Researcher: What is the target, and where on it is the site?

Modeller: It is an AlpA family phage regulatory protein from Alphaproteobacteria, possibly just one domain. The site spans a helical stretch and nearby strands and loops. Every structure and binding outcome here is computed, not measured.

Researcher: The target sequence is: MISEHVFNDGFVRLSSILGPDGPIPISRSSWWQGVRDGRFPAPLKIGPRTTVWRVSEVSALIDQLQDEIVPHNDQNSPPANSSELKEG

The binder is a nanobody, numbered straight along its chain, and it starts as: QVQLQESGGGSVQAGGSLRLSCVASGSTSSIYTMDWYRQAPGKQRELVAGILFNGSAGYGDFVKGRFTISRDNAKNTVYLQMDSLKPEDTAVYYCAATGENSDDDDYDYWGHGTQVTVSS

Structure prediction before any mutation:
């Protein structure tokens, strides 16, 4: 399989990232603050009015955010903590 | 809020150069893109160039090679260097910006324009 025509990367507009039911449902100002702070992918212009992000970079951010909400690395938290809610 | 003020317009002979400036004031950290448009009398407004806060720039097809957009973040200023000017470039040039309240394709802020006149 040499040339299966696979689009290895593409571009998305901000409305596809943040829009209703978008994968990262935060405010536009929070998004742009993250971009300015280097926490979110940098945009590029592919035309004078057309600002986009690479799909691969947005996907990587989604993966990173999913990892951050799973407490699989220590924050030096005690493990175990739903067992503290013994009667709920 | 943000105000945009263009300057640098004027009259020049064909083949000459001008540099336009757009200075943003107010809550400028909320501005993410700044674009230049132009409108000649009796014509539709057309997009000239745009630039992101990180310096990434794009140009309208008719302008490629003659104009250069650039940005000085310390001064909250965007420049349009216009070289090899032609009489067809005669227009009012406007600065527009997107910020916290706009979608990718909208502008929150517009300047009042600066006149560029190119005589043959």
């Amino acid at each position: 399989m040499i040339s299966e025509h696979v689009f290895n990367d593409g571009f998305v507009r901000l409305s596809s990232i943040l829009g209703p039911d978008g994968p990262i449902p935060i405010s536009r100002s929070s998004w742009w603050q993250g971009v300015r702070d280097g926490r979110f992918p940098a945009p590029l212009k592919i035309g004078p009015r057309t600002t986009v992000w690479r799909v691969s970079e947005v996907s990587a951010l989604i993966d990173q955010l999913q990892d951050e909400i799973v407490p699989h690395n220590d924050q030096n938290s005690p493990p175990a903590n739903s067992s503290e809610l013994k009667e709920g | 809020q943000v105000q945009l003020q263009e300057s640098g317009g004027g009259s020049v002979q064909a083949g000459g150069s001008l540099r336009l400036s757009c200075v943003a004031s107010g809550s400028t950290s909320s501005i993410y893109t700044m674009d230049w448009y132009r409108q000649a009398p009796g014509k539709q407004r057309e997009l000239v160039a745009g630039i992101l806060f990180n310096g990434s720039a794009g140009y309208g097809d008719f302008v490629k090679g003659r104009f250069t957009i650039s940005r000085d973040n310390a001064k909250n200023t965007v420049y349009l260097q216009m070289d090899s000017l032609k009489p067809e470039d005669t227009a009012v040039y406007y600065c527009a910006a997107t910020g916290e309240n706009s979608d990718d394709d909208d502008y929150d802020y517009w300047g009042h324009g600066t006149q560029v006149t190119v005589s043959s």

In the first step, what's the verdict on binder glycine 50 to asparagine and leucine 52 to tyrosine in CDR2, with tyrosine 107 to isoleucine in CDR3?

Modeller: The starting design has no reliable pose, so their original contacts are unknown. The prediction is unfavourable, with weaker binding. The variant is equally hard to place, and no single substitution can be blamed.

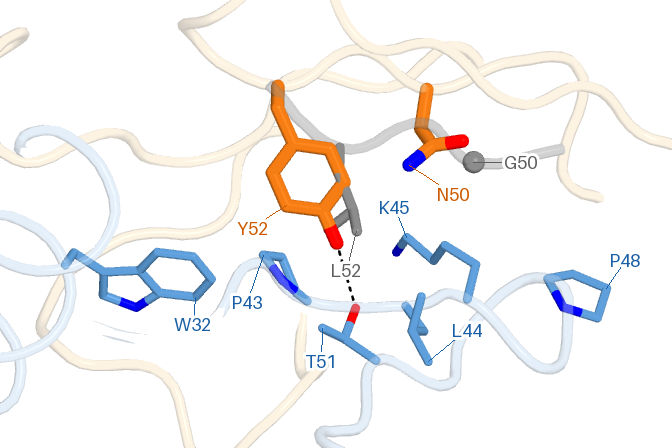
Leucine 52 to tyrosine and glycine 50 to asparagine near target Trp32, Pro43 and Lys45, with old side chains gray, new ones orange and target residues blue. The close-ups each come from a single predicted structure, whose polar contacts are dashed; some don't hold up in repeat predictions, and the text doesn't count them.

Researcher: Should I expect leucine 52 to arginine, alone, to boost binding?

Modeller: No, expect a decline. Neither version docks convincingly, though a positive charge may be unwelcome beside this arginine-rich site.

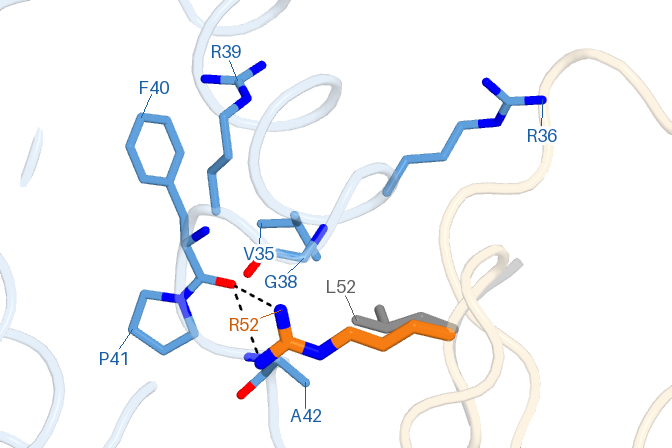
Leucine 52 to arginine near target Val35, Arg36 and Arg39, with the old binder overlaid on the new pose.

Researcher: Suppose aspartate 105 to glutamate were present in CDR3. Would the nanobody become a poorer binder?

Modeller: No, it is predicted to be about as good as before. The charge is conserved and the pose remains uncertain. The starting design stays the current lead.

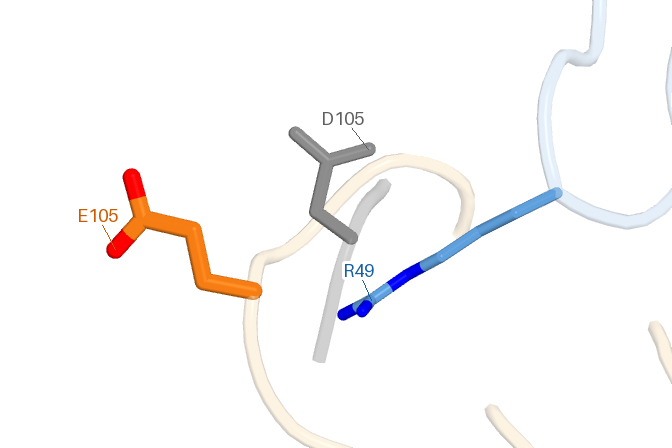
Aspartate 105 to glutamate near target Arg49, with the old binder overlaid on the new pose.

Researcher: Can tyrosine 32 to arginine in CDR1, with glutamate 100 to aspartate and asparagine 101 to glycine in CDR3, be regarded as beneficial?

Modeller: Yes, the set is predicted to be beneficial, and all three enter the current lead. A credible pose emerges. Binder Arg32 and Asp100 rest against target Trp32, Asp100 forms a salt bridge with target Arg36, and binder Gly101 grazes target Arg28 and Ser29. Covering an exposed indole while pairing a neighbouring charge plausibly anchors the loops, but the credit belongs to the group.

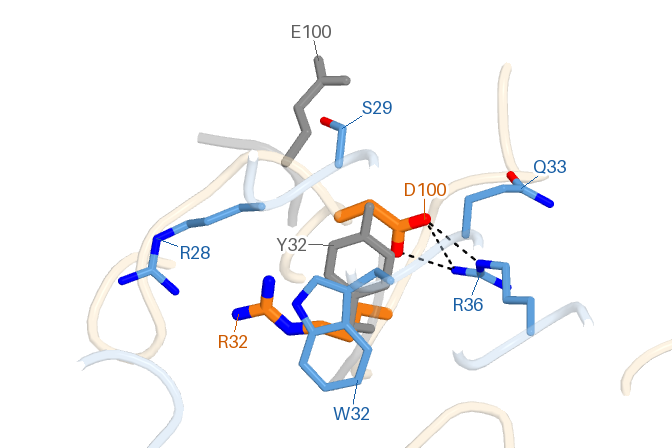
Glutamate 100 to aspartate and tyrosine 32 to arginine beside target Trp32 and Arg36.

Researcher: Is binding enhanced by arginine 32 to phenylalanine, serine 56 to asparagine and glycine 101 to glutamate?

Modeller: Besides the Arg32 and Gly101 contacts, this alters CDR2's Ser56, which hydrogen-bonds to the backbone of target Lys45. Predicted binding is diminished, and the pose becomes unreliable. Three contact points change at once, so the cause is unclear.

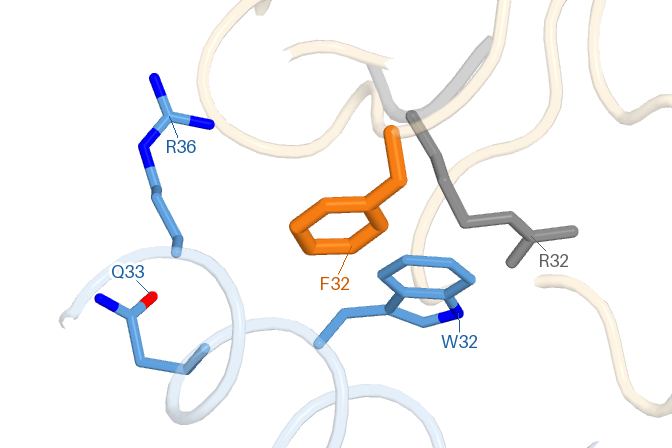
Arginine 32 to phenylalanine near target Trp32, Gln33 and Arg36.

Researcher: What's the verdict on asparagine 54 to glutamine, serine 56 to histidine and aspartate 104 to tyrosine?

Modeller: Binder Asn54 brushes target Ala42 and Pro43, Ser56 has its hydrogen bond, and Asp104 has no consistent partner. The prediction is very unfavourable, with no dependable pose. Added bulk or the lost negative charge could be responsible.

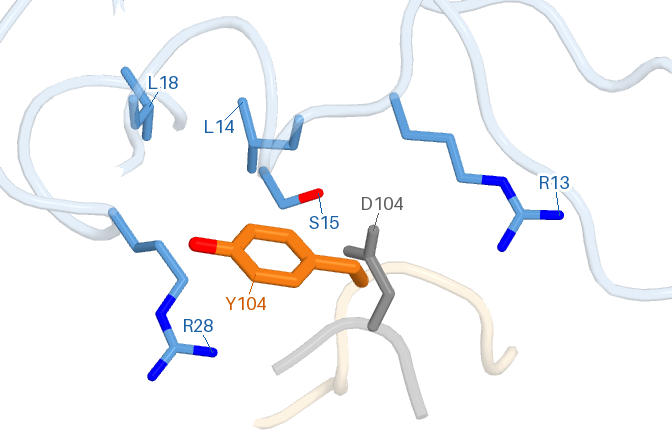
Aspartate 104 to tyrosine near target Arg13 and Arg28.

Researcher: Should I expect aspartate 100 to leucine to boost binding?

Modeller: Asp100 lies against target Trp32 and pairs with Arg36. Expect a decline, along with an uncertain pose. Leucine could cover a ring but cannot form a salt bridge, which suggests the carboxylate matters.

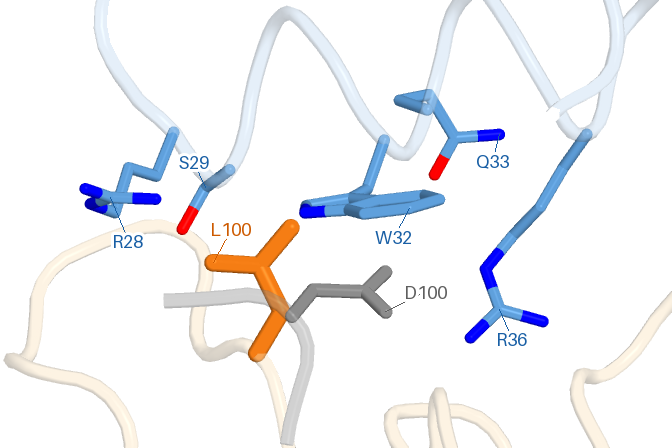
Aspartate 100 to leucine near target Trp32 and Arg36, overlaid on the earlier pose.

Researcher: Suppose glycine 101 to histidine were present. Would it be a poorer binder?

Modeller: Gly101 only skims target Arg28 and Ser29. Yes, a much poorer one is predicted, with no settled placement. There may be little room for a side chain, or the loop may need glycine's backbone freedom.

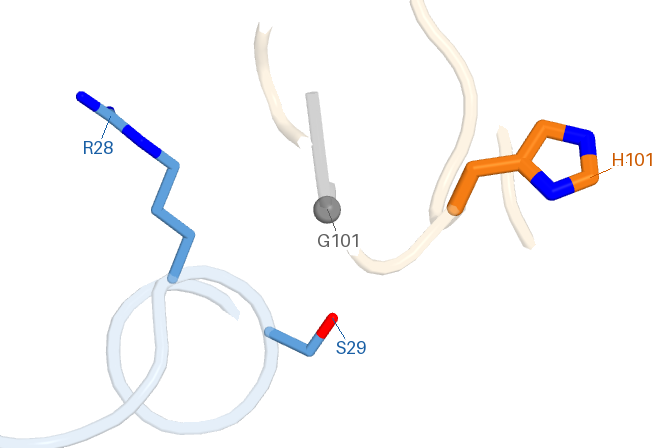
Glycine 101 to histidine near target Arg28 and Ser29, overlaid on the earlier pose.

Researcher: Can tyrosine 59 to aspartate, in CDR2, be regarded as beneficial?

Modeller: Tyr59 makes slight contact with target Pro48. The substitution is predicted to be detrimental, and the docking turns doubtful. A carboxylate may be a poor neighbour for the nonpolar proline ring.

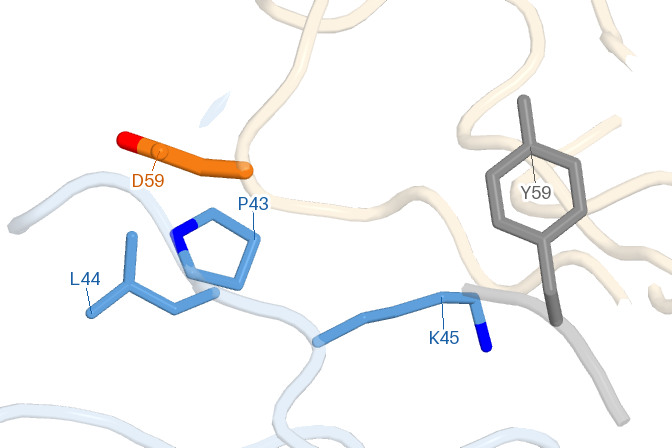
Tyrosine 59 to aspartate near target Pro43, Leu44 and Lys45, overlaid on the earlier pose.

Researcher: Is binding enhanced by tyrosine 59 to valine, at that same light contact?

Modeller: Yes, predicted binding is enhanced, and Val59 joins the current lead. It still just reaches target Pro48, while binder Asn54 gains a hydrogen bond to the backbone of target Pro43. A compact nonpolar residue may let CDR2 settle better than either tyrosine or aspartate does.

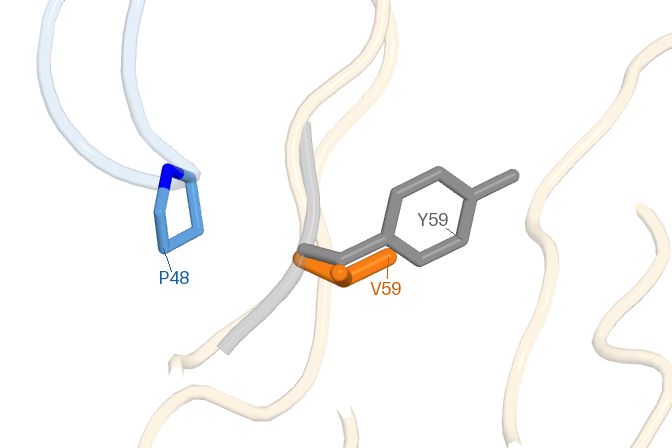
Tyrosine 59 to valine beside target Pro48.

Researcher: What's the verdict on leucine 52 to lysine?

Modeller: Leu52 now sits against target Pro43 and Lys45. The prediction is very unfavourable, and no trustworthy pose remains. Lysine probably brings like charge to Lys45 and disrupts nonpolar packing, consistent with the earlier arginine result.

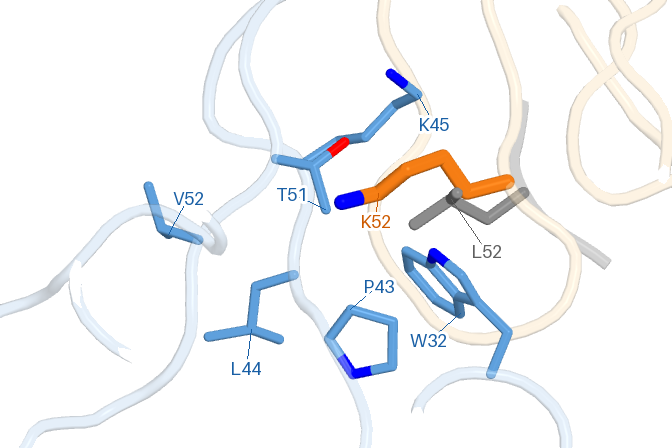
Leucine 52 to lysine near target Trp32, Pro43 and Lys45, overlaid on the earlier pose.

Researcher: Should I expect phenylalanine 53 to tyrosine, also in CDR2, to boost binding?

Modeller: Phe53 nestles against target Trp32, Val35 and Arg36. Expect a decline, with the pose in doubt. Only a hydroxyl is added, so this patch may lack room or a hydrogen-bonding partner for it.

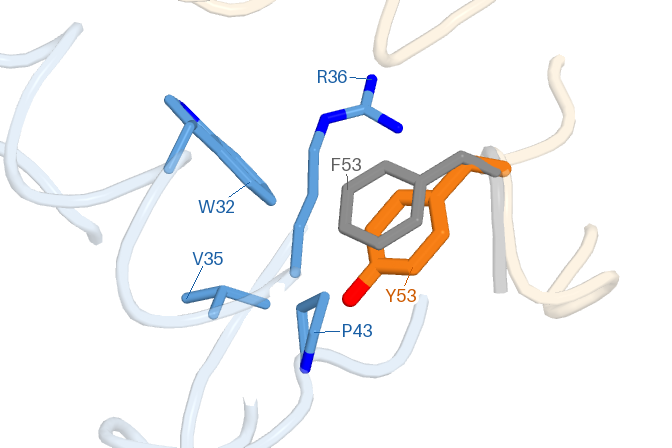
Phenylalanine 53 to tyrosine near target Trp32, Val35 and Arg36.

Researcher: Suppose arginine 32 to phenylalanine were present by itself. Would it be a poorer binder?

Modeller: Binder Arg32 leans on target Trp32. Yes, a poorer one is predicted, without a clear pose. Tryptophan may prefer a flexible cationic partner here, since a positive group can interact favourably with the face of its ring.

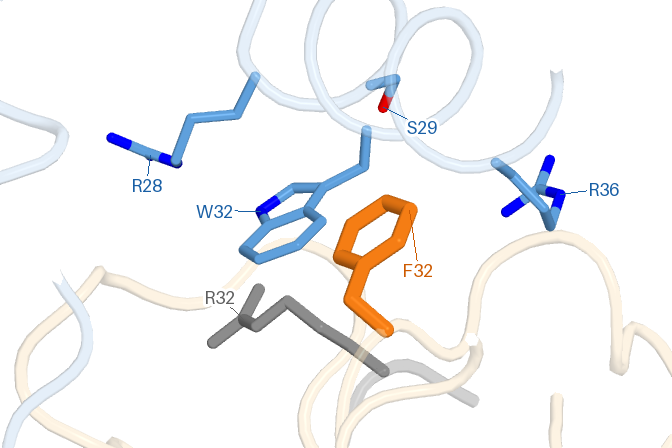
Arginine 32 to phenylalanine near target Arg28, Trp32 and Arg36.

Researcher: Can glycine 50 to leucine be regarded as beneficial?

Modeller: Gly50 lightly touches target Lys45 and Pro48. The substitution is predicted to be strongly detrimental, and the binder can no longer be placed reliably. Leucine probably fills space that the target needs for a close approach.

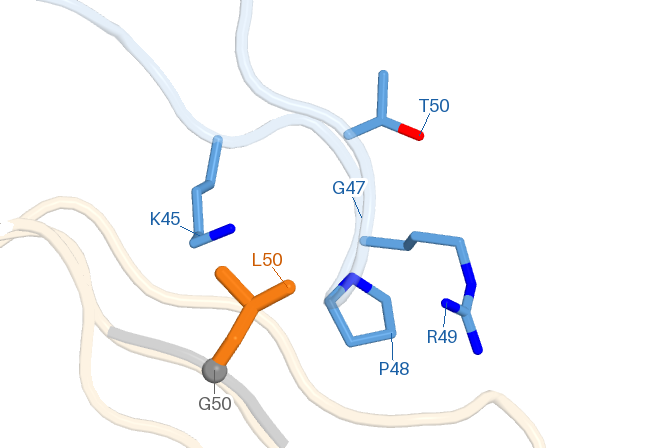
Glycine 50 to leucine near target Lys45 and Pro48, overlaid on the earlier pose.

Researcher: Is binding enhanced by leucine 52 to isoleucine?

Modeller: Leu52 still contacts target Pro43 and Lys45. Yes, predicted binding is enhanced, and Ile52 enters the current lead. It keeps both contacts and adds target Thr51. Branching nearer the backbone seems to improve the fit without the charge of lysine or arginine.

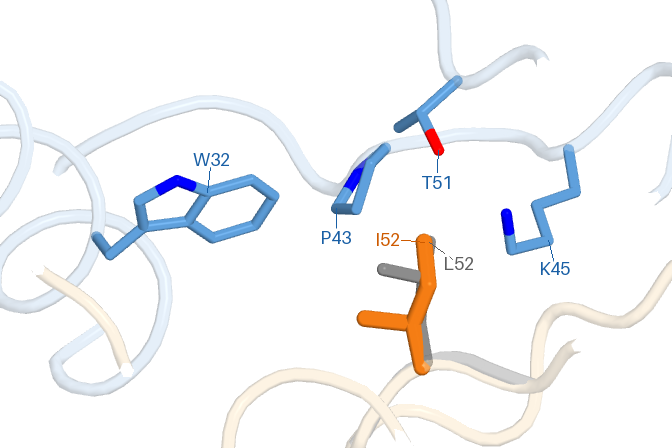
Leucine 52 to isoleucine among target Trp32, Pro43, Lys45 and Thr51.

Researcher: What's the verdict on threonine 33 to glutamate, in CDR1?

Modeller: Thr33 has no persistent target contact. The prediction is favourable, and Glu33 joins the current lead. It forms a salt bridge with target Lys45, probably because it supplies both reach and opposite charge. Elsewhere, binder Asp104 gains a salt bridge with target Arg13, while binder Asp105 loses its packing against target Arg49.

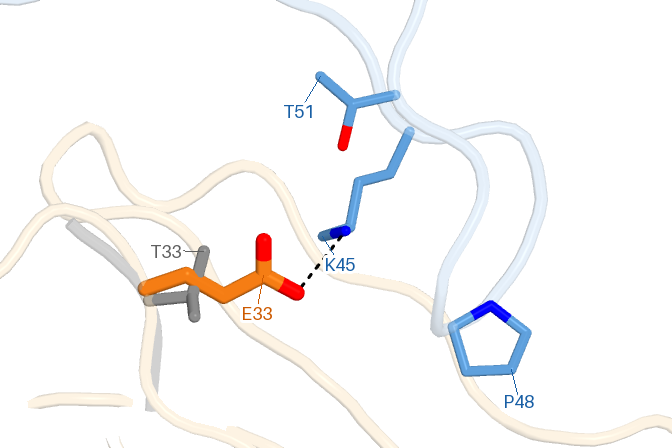
Threonine 33 to glutamate near target Lys45, Pro48 and Thr51.

Researcher: Should I expect serine 30 to asparagine, arginine 32 to lysine and aspartate 103 to alanine to boost binding?

Modeller: Binder Ser30 grazes target Arg36. Arg32 meets target Trp32 but lies near the like charge of target Arg28, which Asp103 pairs with. Expect no real change, so the current lead stays. Asn30 still grazes Arg36, and Lys32 keeps the tryptophan contact without that close repulsion. Ala103 gives up its salt bridge, the Asp104 bridge to Arg13 goes, and Asn54 gains a hydrogen bond to the Pro43 backbone. Gains and losses may cancel.

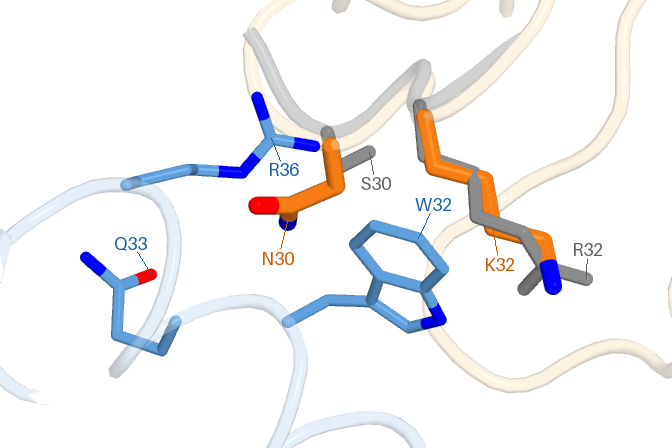
Arginine 32 to lysine and serine 30 to asparagine near target Trp32, Gln33 and Arg36.

Researcher: Suppose isoleucine 31 to glutamate, asparagine 54 to glutamine and tyrosine 107 to proline were present. Would it be a poorer binder?

Modeller: Binder Ile31 hydrogen-bonds through its backbone to target Arg36, Asn54 rests on Pro43, and Tyr107 brushes Arg49. Yes, a poorer one is predicted. Gln54 contacts target Ala42 and Pro43 and hydrogen-bonds to the latter's backbone, but Glu31 hardly reaches Arg36 and Pro107 has no steady partner. Binder Ser29 also loses its backbone bond to Arg36, Ile52 leaves Thr51, and Asp104 parts from Arg13. Those losses seem to outweigh the local gain.

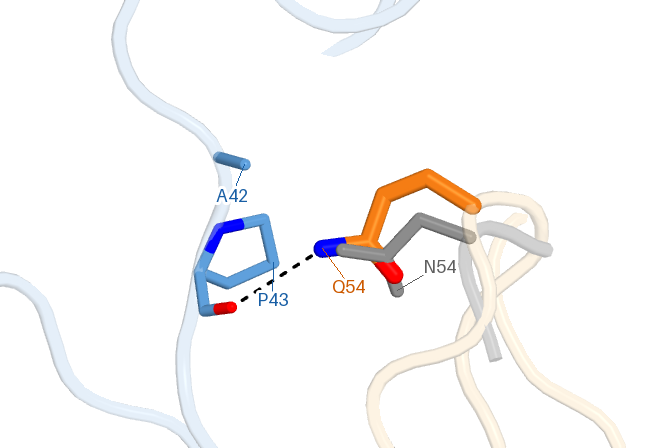
Asparagine 54 to glutamine beside target Ala42 and Pro43.

Researcher: Can arginine 32 to tyrosine, serine 56 to histidine and aspartate 103 to glycine be regarded as beneficial?

Modeller: Binder Arg32 lies on target Trp32, Ser56 now skims target Pro43 to Lys45, and Asp103 pairs with Arg28. The set is predicted to be strongly detrimental, leaving no credible pose. That fits the earlier trouble with a ring at 32, although none of the three is isolated.

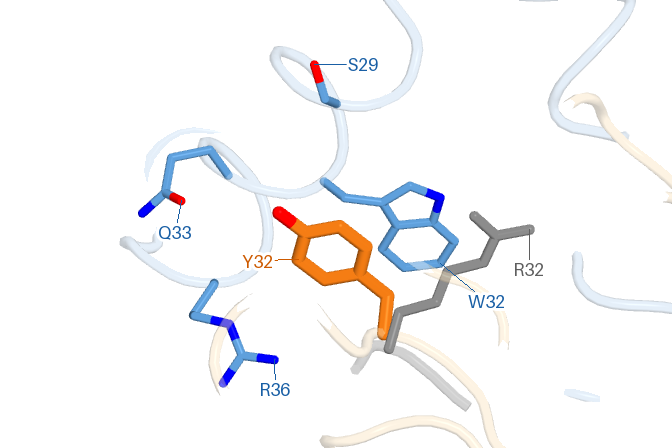
Arginine 32 to tyrosine near target Trp32, Gln33 and Arg36.

Researcher: Which design is best overall?

Modeller: The lead carrying Arg32, Glu33, Ile52, Val59, Asp100 and Gly101. It is predicted to bind far better than the start, with moderate confidence in the interface. Its sequence is: QVQLQESGGGSVQAGGSLRLSCVASGSTSSIREMDWYRQAPGKQRELVAGIIFNGSAGVGDFVKGRFTISRDNAKNTVYLQMDSLKPEDTAVYYCAATGDGSDDDDYDYWGHGTQVTVSS

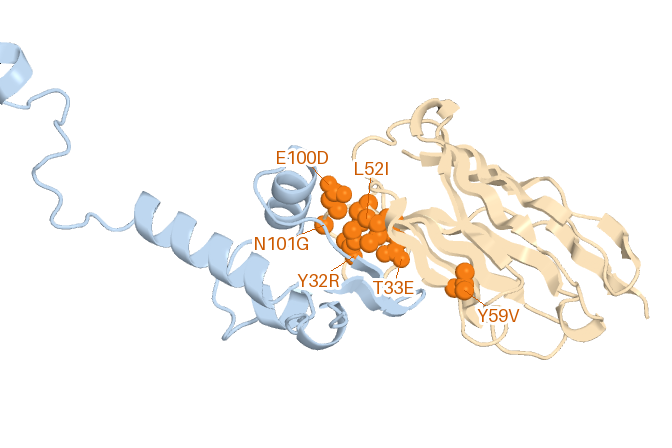
The final complex, with the target pale blue, the binder pale orange and side chains that differ from the start as orange spheres.

Researcher: What does this target want from a binder?

Modeller: The predictions favour a nonpolar core bordered by well-placed acids. Binder Ile52 and Phe53 cover target Trp32, Val35, Pro43 and Thr51, with Asn54 against Pro43 and framework Leu47 against Pro48 and Arg49. A long cationic side chain at binder position 32 also suits the tryptophan.

Around that core, binder Glu33 pairs with target Lys45, Asp100 with Arg36, Asp103 with Arg28, and Asp104 with Arg13 and Arg28. The backbones of binder Ser29 and Ile31 hold Arg36 as well.

The predictions also favour keeping glycine at binder positions 50 and 101 and a compact nonpolar residue at 59. They argue against positive charge at 52, an aromatic ring at 32, a hydroxyl on the ring at 53, aspartate at 59 and losing the carboxylate at 100.